Client: The target is a type II toxin-antitoxin system PemK/MazF family toxin from Streptosporangiales.

Target sequence: MPHPSDPPKRGEIYWVDHNPARGSEQAGMRPGVIISRDSFNSRMRVVVVATMTSQVKPSLTKVAVMLPRNQPLKKEGQILSFQIMTIDKARLGGYMGCLDKNQIEDLKESLRFVWDL

Starting nanobody: QVKLQESGGGLVQPGGSLRLSCASSVPFNINTVNGWYRQAPGKQRELVAGILGNGVAYYADSVKGRFTISRDDAKNTVFLQMNSLTTEDTAVYYCNAEWVDFGDISEYWGQGTQVTVSS

The predicted pose of the binder on its target:
């Protein structure tokens, strides 16, 4: 059984309790990847996540990161580098997997492009 | 239901310019991703240009430097300025918009507008 890190680490994928800050009745768990650095995650009550979708669109190119099936999730997916949010750690649900080193570098490059870093 | 309405297509000579517009019945927000796609006869639909809510744009290699995508949130409209047109740009151009809500994507397409580049 895979075990989540304590505290969560960059590149780990969790179910995330959907955003009550929207002020709507919308609820649900959505996948998200931790993008905040490990030292931040260890010291802060929050983490920063980028949302993920299984509704993949390869034409997004530089503004998203494609994740092939079984790398690390069963289904292919896409990290949306333009949709980031700060989440209280208490909103993190089940651990789903972790990006490899190359996927983390792809994510960093996409975030640099989207956010002009 | 979101409606996307393209305008600005037509017949133009090689080297000419056109500006496409796509008006939305629903406001764009920071998490809306807009795009222009095209489909020439016998070819698959391909990305031409995309733009994020923060203004970041990305382009197909075949149109870089000639086309510019822009978005006016006050008018709920996305534009494609097409310069230095060639016959290879002849296609139906489609407006695309995606509202992204915490990983859930609502994708919509316009009906398309014909662009014909010919003498």
């Amino acid at each position: 059984m895979p075990h989540p890190s304590d505290p969560p680490k960059r590149g780990e994928i969790y179910w995330v309790d959907h955003n009550p800050a929207r002020g709507s009745e919308q609820a649900g768990m959505r996948p998200g990847v931790i993008i905040s650095r490990d030292s931040f995650n260890s010291r802060m009550r929050v983490v920063v996540v980028a949302t993920m979708t299984s509704q993949v669109k390869p034409s997004l190119t530089k503004v998203a990161v494609m994740l092939p099936r079984n790398q690390p999730l069963k289904k292919e997916g896409q990290i949306l580098s333009f949709q980031i949010m700060t989440i209280d750690k208490a909103r993190l649900g089940g651990y789903m997997g972790c990006l490899d080193k190359n996927q983390i570098e792809d994510l960093k490059e996409s975030l640099r492009f989207v956010w002009d870093l | 239901q979101v409606k996307l309405q393209e305008s600005g297509g037509g017949l133009v000579q090689p080297g000419g310019s056109l500006r496409l517009s796509c008006a939305s019945s629903v406001p764009f927000n920071i998490n809306t991703v807009n795009g222009w796609y095209r489909q020439a006869p016998g070819k698959q639909r391909e990305l031409v240009a995309g733009i994020l809510g923060n203004g970041v744009a990305y382009y197909a290699d075949s149109v870089k430097g000639r086309f510019t995508i822009s978005r006016d949130d006050a008018k709920n409209t996305v534009f494609l300025q097409m310069n230095s047109l060639t016959t290879e740009d002849t296609a139906v151009y489609y407006c695309n918009a995606e509202w992204v809500d915490f990983g859930d994507i609502s994708e919509y397409w316009g009906q398309g507008t014909q662009v014909t580049v010919s003498s």

Consultant: Every structure and binding outcome here is a computed prediction, not a measurement.

Client: Numbering sequentially along each chain, what does Y58N do in the nanobody?

Consultant: Predicted binding is greatly reduced. Tyr58 in CDR2 rests against target Leu60 and Val63, and the smaller, polar asparagine probably cannot cover that hydrophobic patch. The mutant has no reliable pose, so its contacts are unknown.

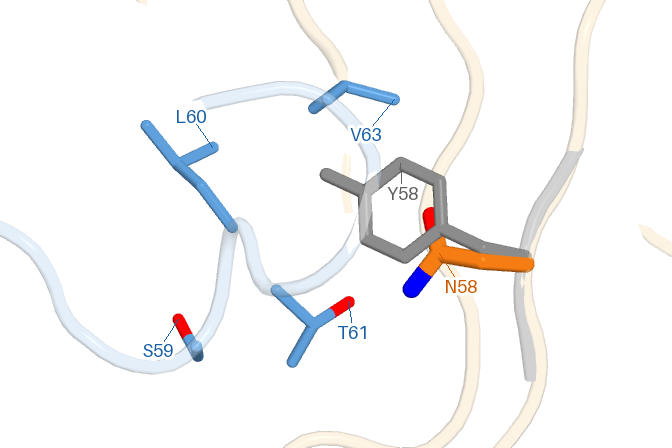
Y58N overlaid on the parent pose near target Leu60 and Val63, with the old side chain gray, the new orange and target residues blue. Each close-up shows one of several predicted models, with close polar atoms joined by dashes; only those that persist from model to model count as bonds in the text.

Client: What about V100I?

Consultant: It is predicted to weaken binding sharply. Val100 in CDR3 touches target Phe82 and forms a backbone hydrogen bond to target Gln83. No dependable pose emerges, but the extra carbon may crowd a snug site.

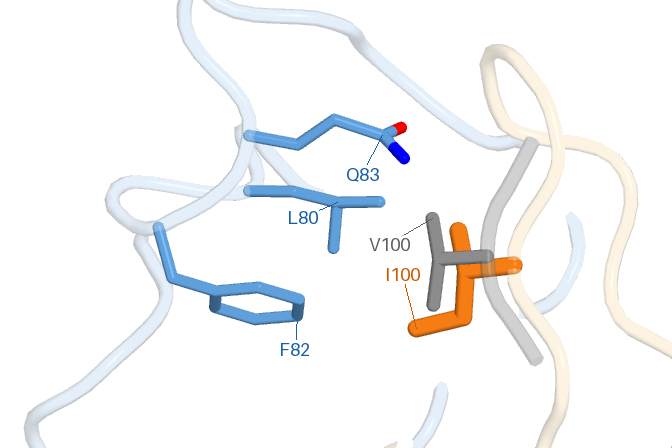
V100I beside target Leu80, Phe82 and Gln83.

Client: And L52F+N96D?

Consultant: The predicted effect is strongly negative. Leu52 in CDR2 nestles among target Val63, Phe82 and Val114, while Asn96 in CDR3 hydrogen-bonds to target Lys57. The ring may be too bulky, though the placement is uncertain and neither change is isolated.

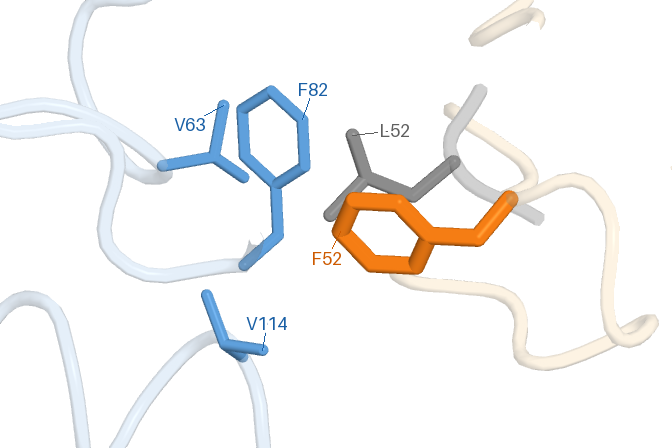
L52F with target Val63, Phe82 and Val114.

Client: How does V33W+G103V fare?

Consultant: It is computed to be very unfavorable, with no settled pose. Val33 in CDR1 contacts target Phe82, and the backbone of Gly103 in CDR3 bonds to target Thr53 and Gln83. Either larger residue could disrupt these close approaches.

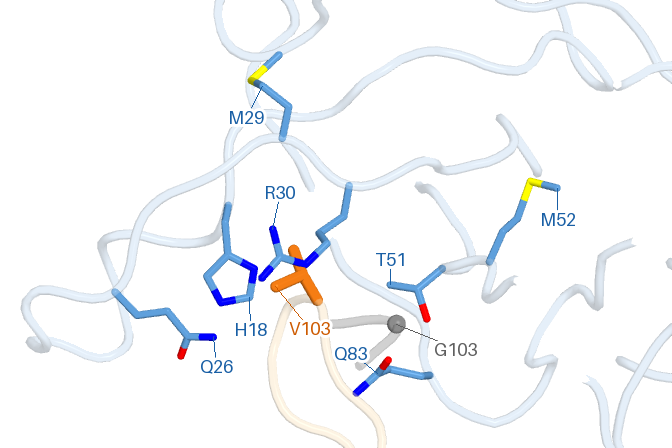
G103V overlaid on the parent pose near target Arg30, Thr51 and Gln83.

Client: What happens with A57V+I105L?

Consultant: Predicted binding is much reduced. Ala57 in CDR2 only grazes target Phe113. Ile105 in CDR3 lies against target Thr53 and Gln55, bonding to the latter through its backbone. Both changes preserve hydrophobicity, so shape may matter, but there is no trustworthy pose to check.

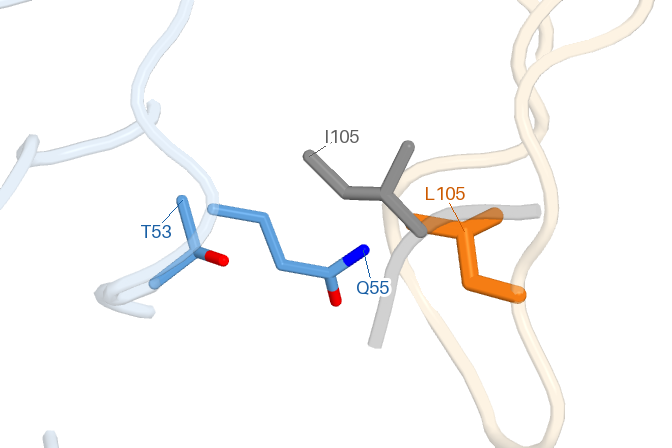
I105L overlaid on the parent pose beside target Thr53 and Gln55.

Client: And L52W by itself?

Consultant: It is predicted to be very harmful. The mutant cannot be placed confidently, and I infer that tryptophan overfills the space leucine occupies among target Val63, Phe82 and Val114.

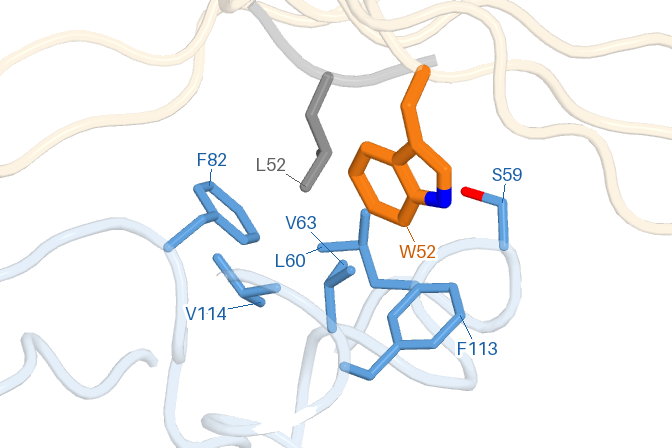
L52W with target Val63, Phe82, Phe113 and Val114.

Client: What about Y58D+V100I?

Consultant: The pair is predicted to weaken binding greatly, and its pose is unresolved. Aspartate would bring charge to target Leu60 and Val63, but V100I alone already carries a large predicted penalty, so aspartate's share is unclear.

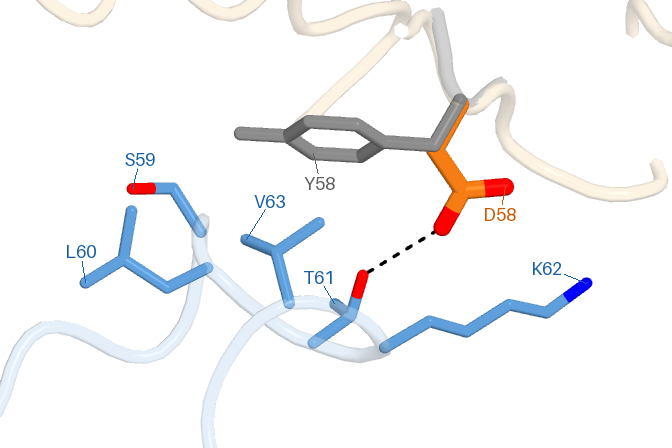
Y58D near target Leu60, Lys62 and Val63.

Client: How about D104S?

Consultant: The computed effect is strongly negative. Asp104 in CDR3 forms a salt bridge with target Arg30, which neutral serine cannot reproduce. That loss is a plausible cause, although no clear pose confirms it.

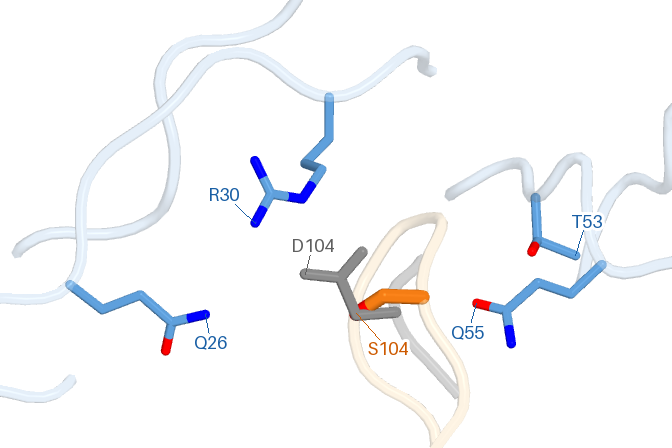
D104S overlaid on the parent pose near target Arg30 and Gln55.

Client: And Y58I?

Consultant: Predicted binding is heavily reduced, with no convincing pose. Isoleucine is hydrophobic, so that property alone seems insufficient against target Leu60 and Val63. Tyrosine's reach and flat ring may be what asparagine, aspartate and isoleucine all lack.

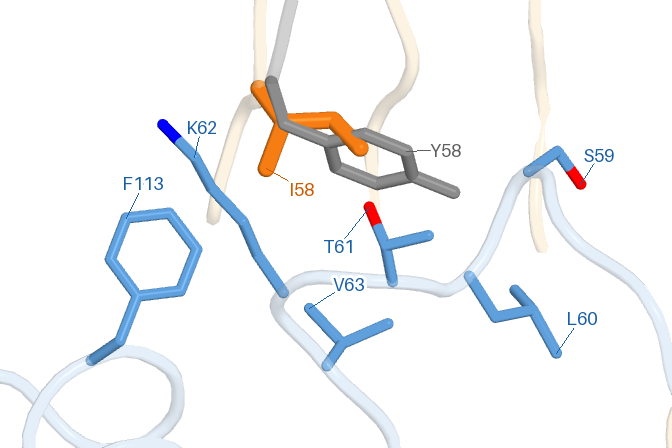
Y58I near target Leu60, Val63 and Phe113.

Client: What does E98Q do?

Consultant: Predicted binding is improved, and this becomes the parent sequence. Glu98 in CDR3 packs against target Lys57 and forms a salt bridge with it, whereas Gln98 only brushes target Lys57 and Leu60. Binder Tyr37 and Asn96 lose their hydrogen bonds to that lysine, but binder Ile105 and Glu107 now press against it, and Tyr58 reaches target Phe113. Since Glu107 also pairs with the lysine, the charge at 98 may be dispensable, and costly to bury near Leu60.

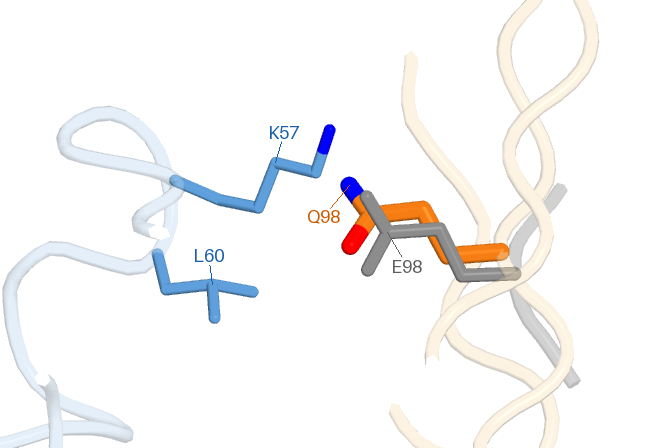
E98Q beside target Lys57 and Leu60.

Client: On that parent sequence, what about L52Q+F102S?

Consultant: The pair is computed to be highly unfavorable, leaving no reliable pose. Glutamine puts a polar group into Leu52's hydrophobic site, while serine removes the CDR3 ring that contacts target His18, Arg30 and Met85. Either could be responsible.

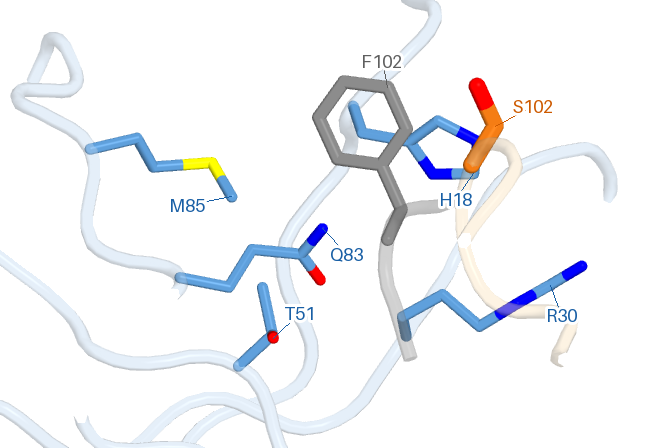
F102S overlaid on the parent pose near target His18, Arg30 and Met85.

Client: And L52Q+I105L?

Consultant: Its predicted effect is severely negative, and the placement is doubtful. Binder Leu52 fits against target Val63, Phe82 and Val114, and Ile105 now lies along target Gln55 and Lys57. Neither change appears alone, so the cost cannot be divided.

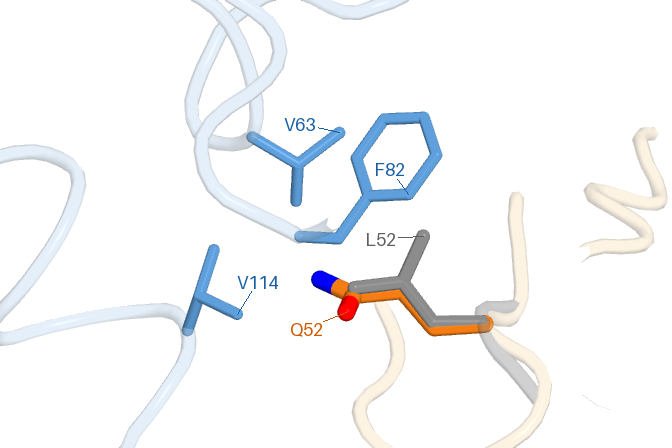
L52Q overlaid on the parent pose among target Val63, Phe82 and Val114.

Client: How does Q98L+S106T fare?

Consultant: It is predicted to strengthen binding, and both changes enter the parent sequence. Where glutamine only skims target Lys57 and Leu60, Leu98 packs against both, plausibly using the lysine's hydrocarbon stem. Binder Val33 also reaches Leu60, and Tyr58 gains a hydrogen bond to the backbone of target Ser59, while Asn54 loses its bond to the backbone of target Val114. Neither Ser106 nor Thr106 in CDR3 touches the target steadily, but an indirect contribution remains possible.

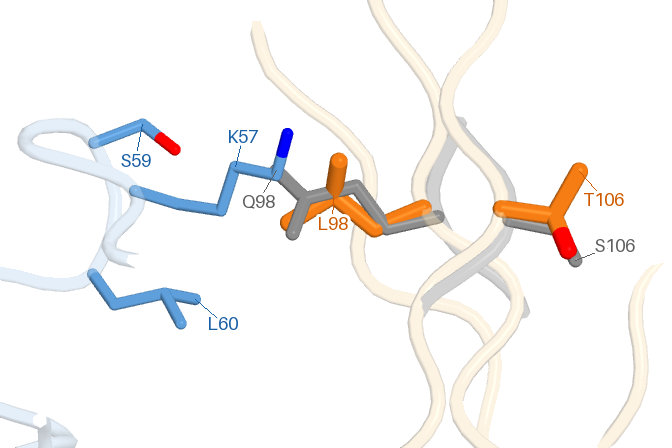
Q98L+S106T with target Lys57, Ser59 and Leu60.

Client: What happens with G103L?

Consultant: Predicted binding is greatly reduced. Leu103 trades glycine's backbone bonds to target Thr53 and Gln83 for packing and a backbone bond with target Arg30. Despite new neighboring contacts, binder Phe102 loses its backbone bond to Gln83, and Asp104 its salt bridge to Arg30. A side chain here seems to displace the loop.

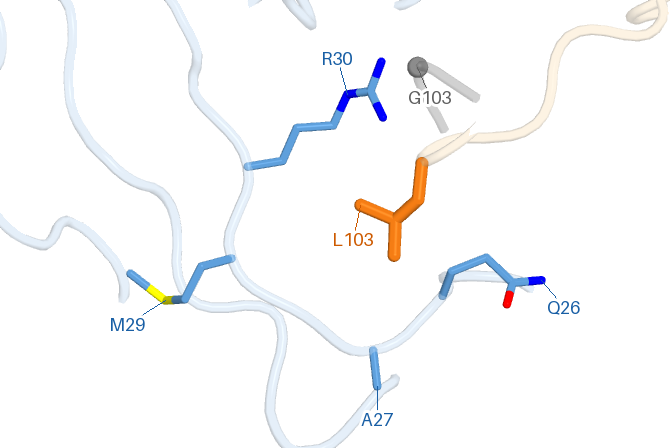
G103L near target Gln26, Met29 and Arg30, with the old binder overlaid on the new pose.

Client: And N54D+L98I?

Consultant: Together they are predicted to be very harmful, with no credible pose. Asn54 in CDR2 lightly touches target Val114 and Trp115, where a charge may be unwelcome. Alternatively, isoleucine's earlier branching may fit target Lys57 and Leu60 poorly.

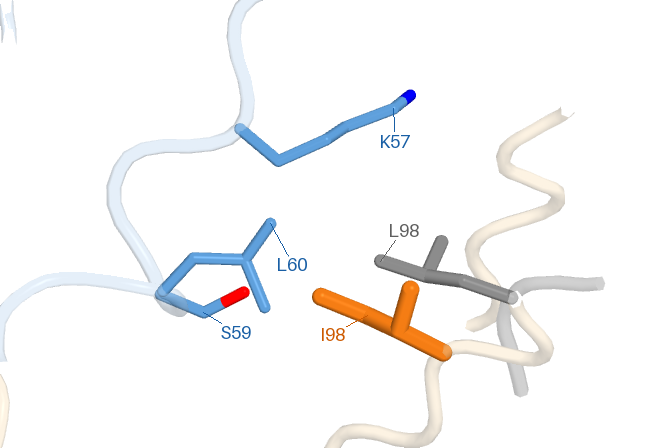
L98I beside target Lys57, Ser59 and Leu60.

Client: What about L98F+D104S?

Consultant: This mutant is computed to be unfavorable. Phe98 still contacts target Lys57 and Leu60, but Ser104 gives up the salt bridge and merely grazes target Arg30 and Gln55. Binder Val33 leaves Leu60 and Tyr58 loses its bond to target Ser59, while Asn54 regains its bond to target Val114. Given the earlier D104S result, phenylalanine need not be the cause.

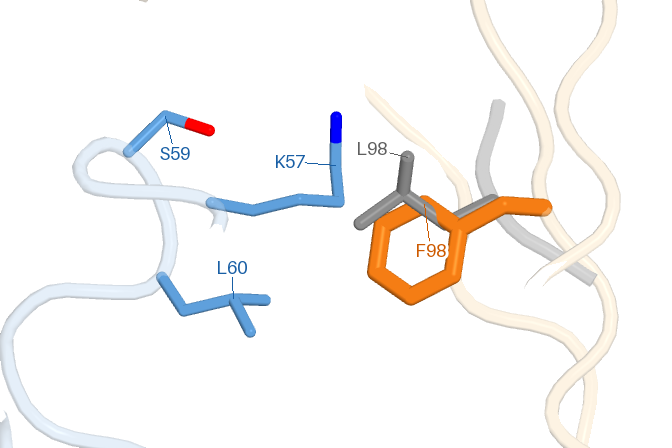
L98F beside target Lys57, Ser59 and Leu60.

Client: And F102Y+G103N?

Consultant: They are predicted to weaken binding substantially. Tyr102 keeps target His18 but loses target Met85 and the backbone bond to target Gln83. Asn103 packs against target Thr53 and keeps that backbone bond, but also loses Gln83, and binder Ile105 stops packing against target Gln55. The added hydroxyl or the side chain at 103 could be shifting the loop.

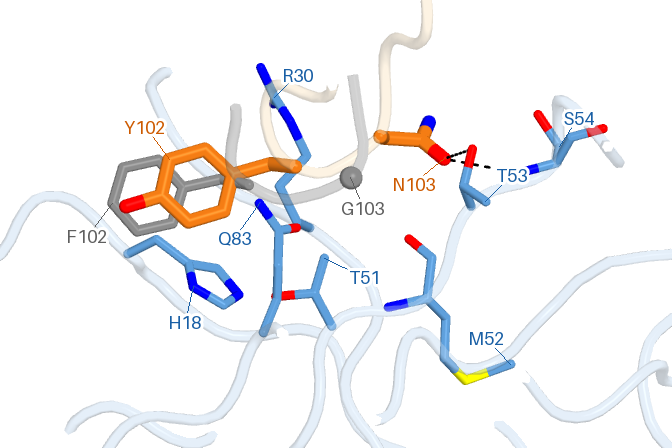
F102Y+G103N near target His18, Thr53 and Gln83.

Client: Which design is best overall?

Consultant: The one carrying E98L+S106T relative to the start. Its predicted binding is much improved, and the modelled interface is moderately confident.

Final sequence: QVKLQESGGGLVQPGGSLRLSCASSVPFNINTVNGWYRQAPGKQRELVAGILGNGVAYYADSVKGRFTISRDDAKNTVFLQMNSLTTEDTAVYYCNALWVDFGDITEYWGQGTQVTVSS

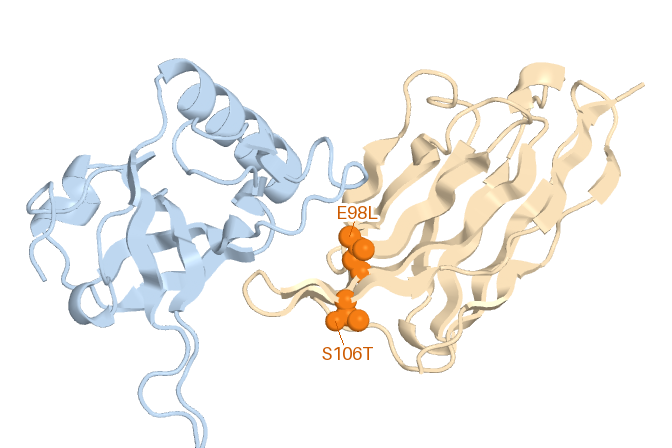
The final complex, with the target pale blue, the binder pale orange and side chains that differ from the start as orange spheres.

Client: What does this target want from a binder?

Consultant: The predictions favor hydrophobic side chains of closely matched shape against target Leu60, Val63, Phe82, Phe113 and Val114: tyrosine at binder position 58, leucine at 52 and valine at 100, supported by Val33. At 98 they favor a neutral residue, with leucine packing against target Lys57 and Leu60 in the best design, while Glu107 supplies the salt bridge.

Further along CDR3, they favor Phe102 against target His18 and Met85, Gly103 for backbone bonds to target Thr53 and Gln83, Asp104 opposite target Arg30, and Ile105 along target Gln55. The evidence for keeping Val33, Phe102 and Ile105 is less direct, because they change only in pairs. The predictions argue against extra bulk at 52 or 100, losing the ring at 58, removing the charge at 104 or adding a side chain at 103.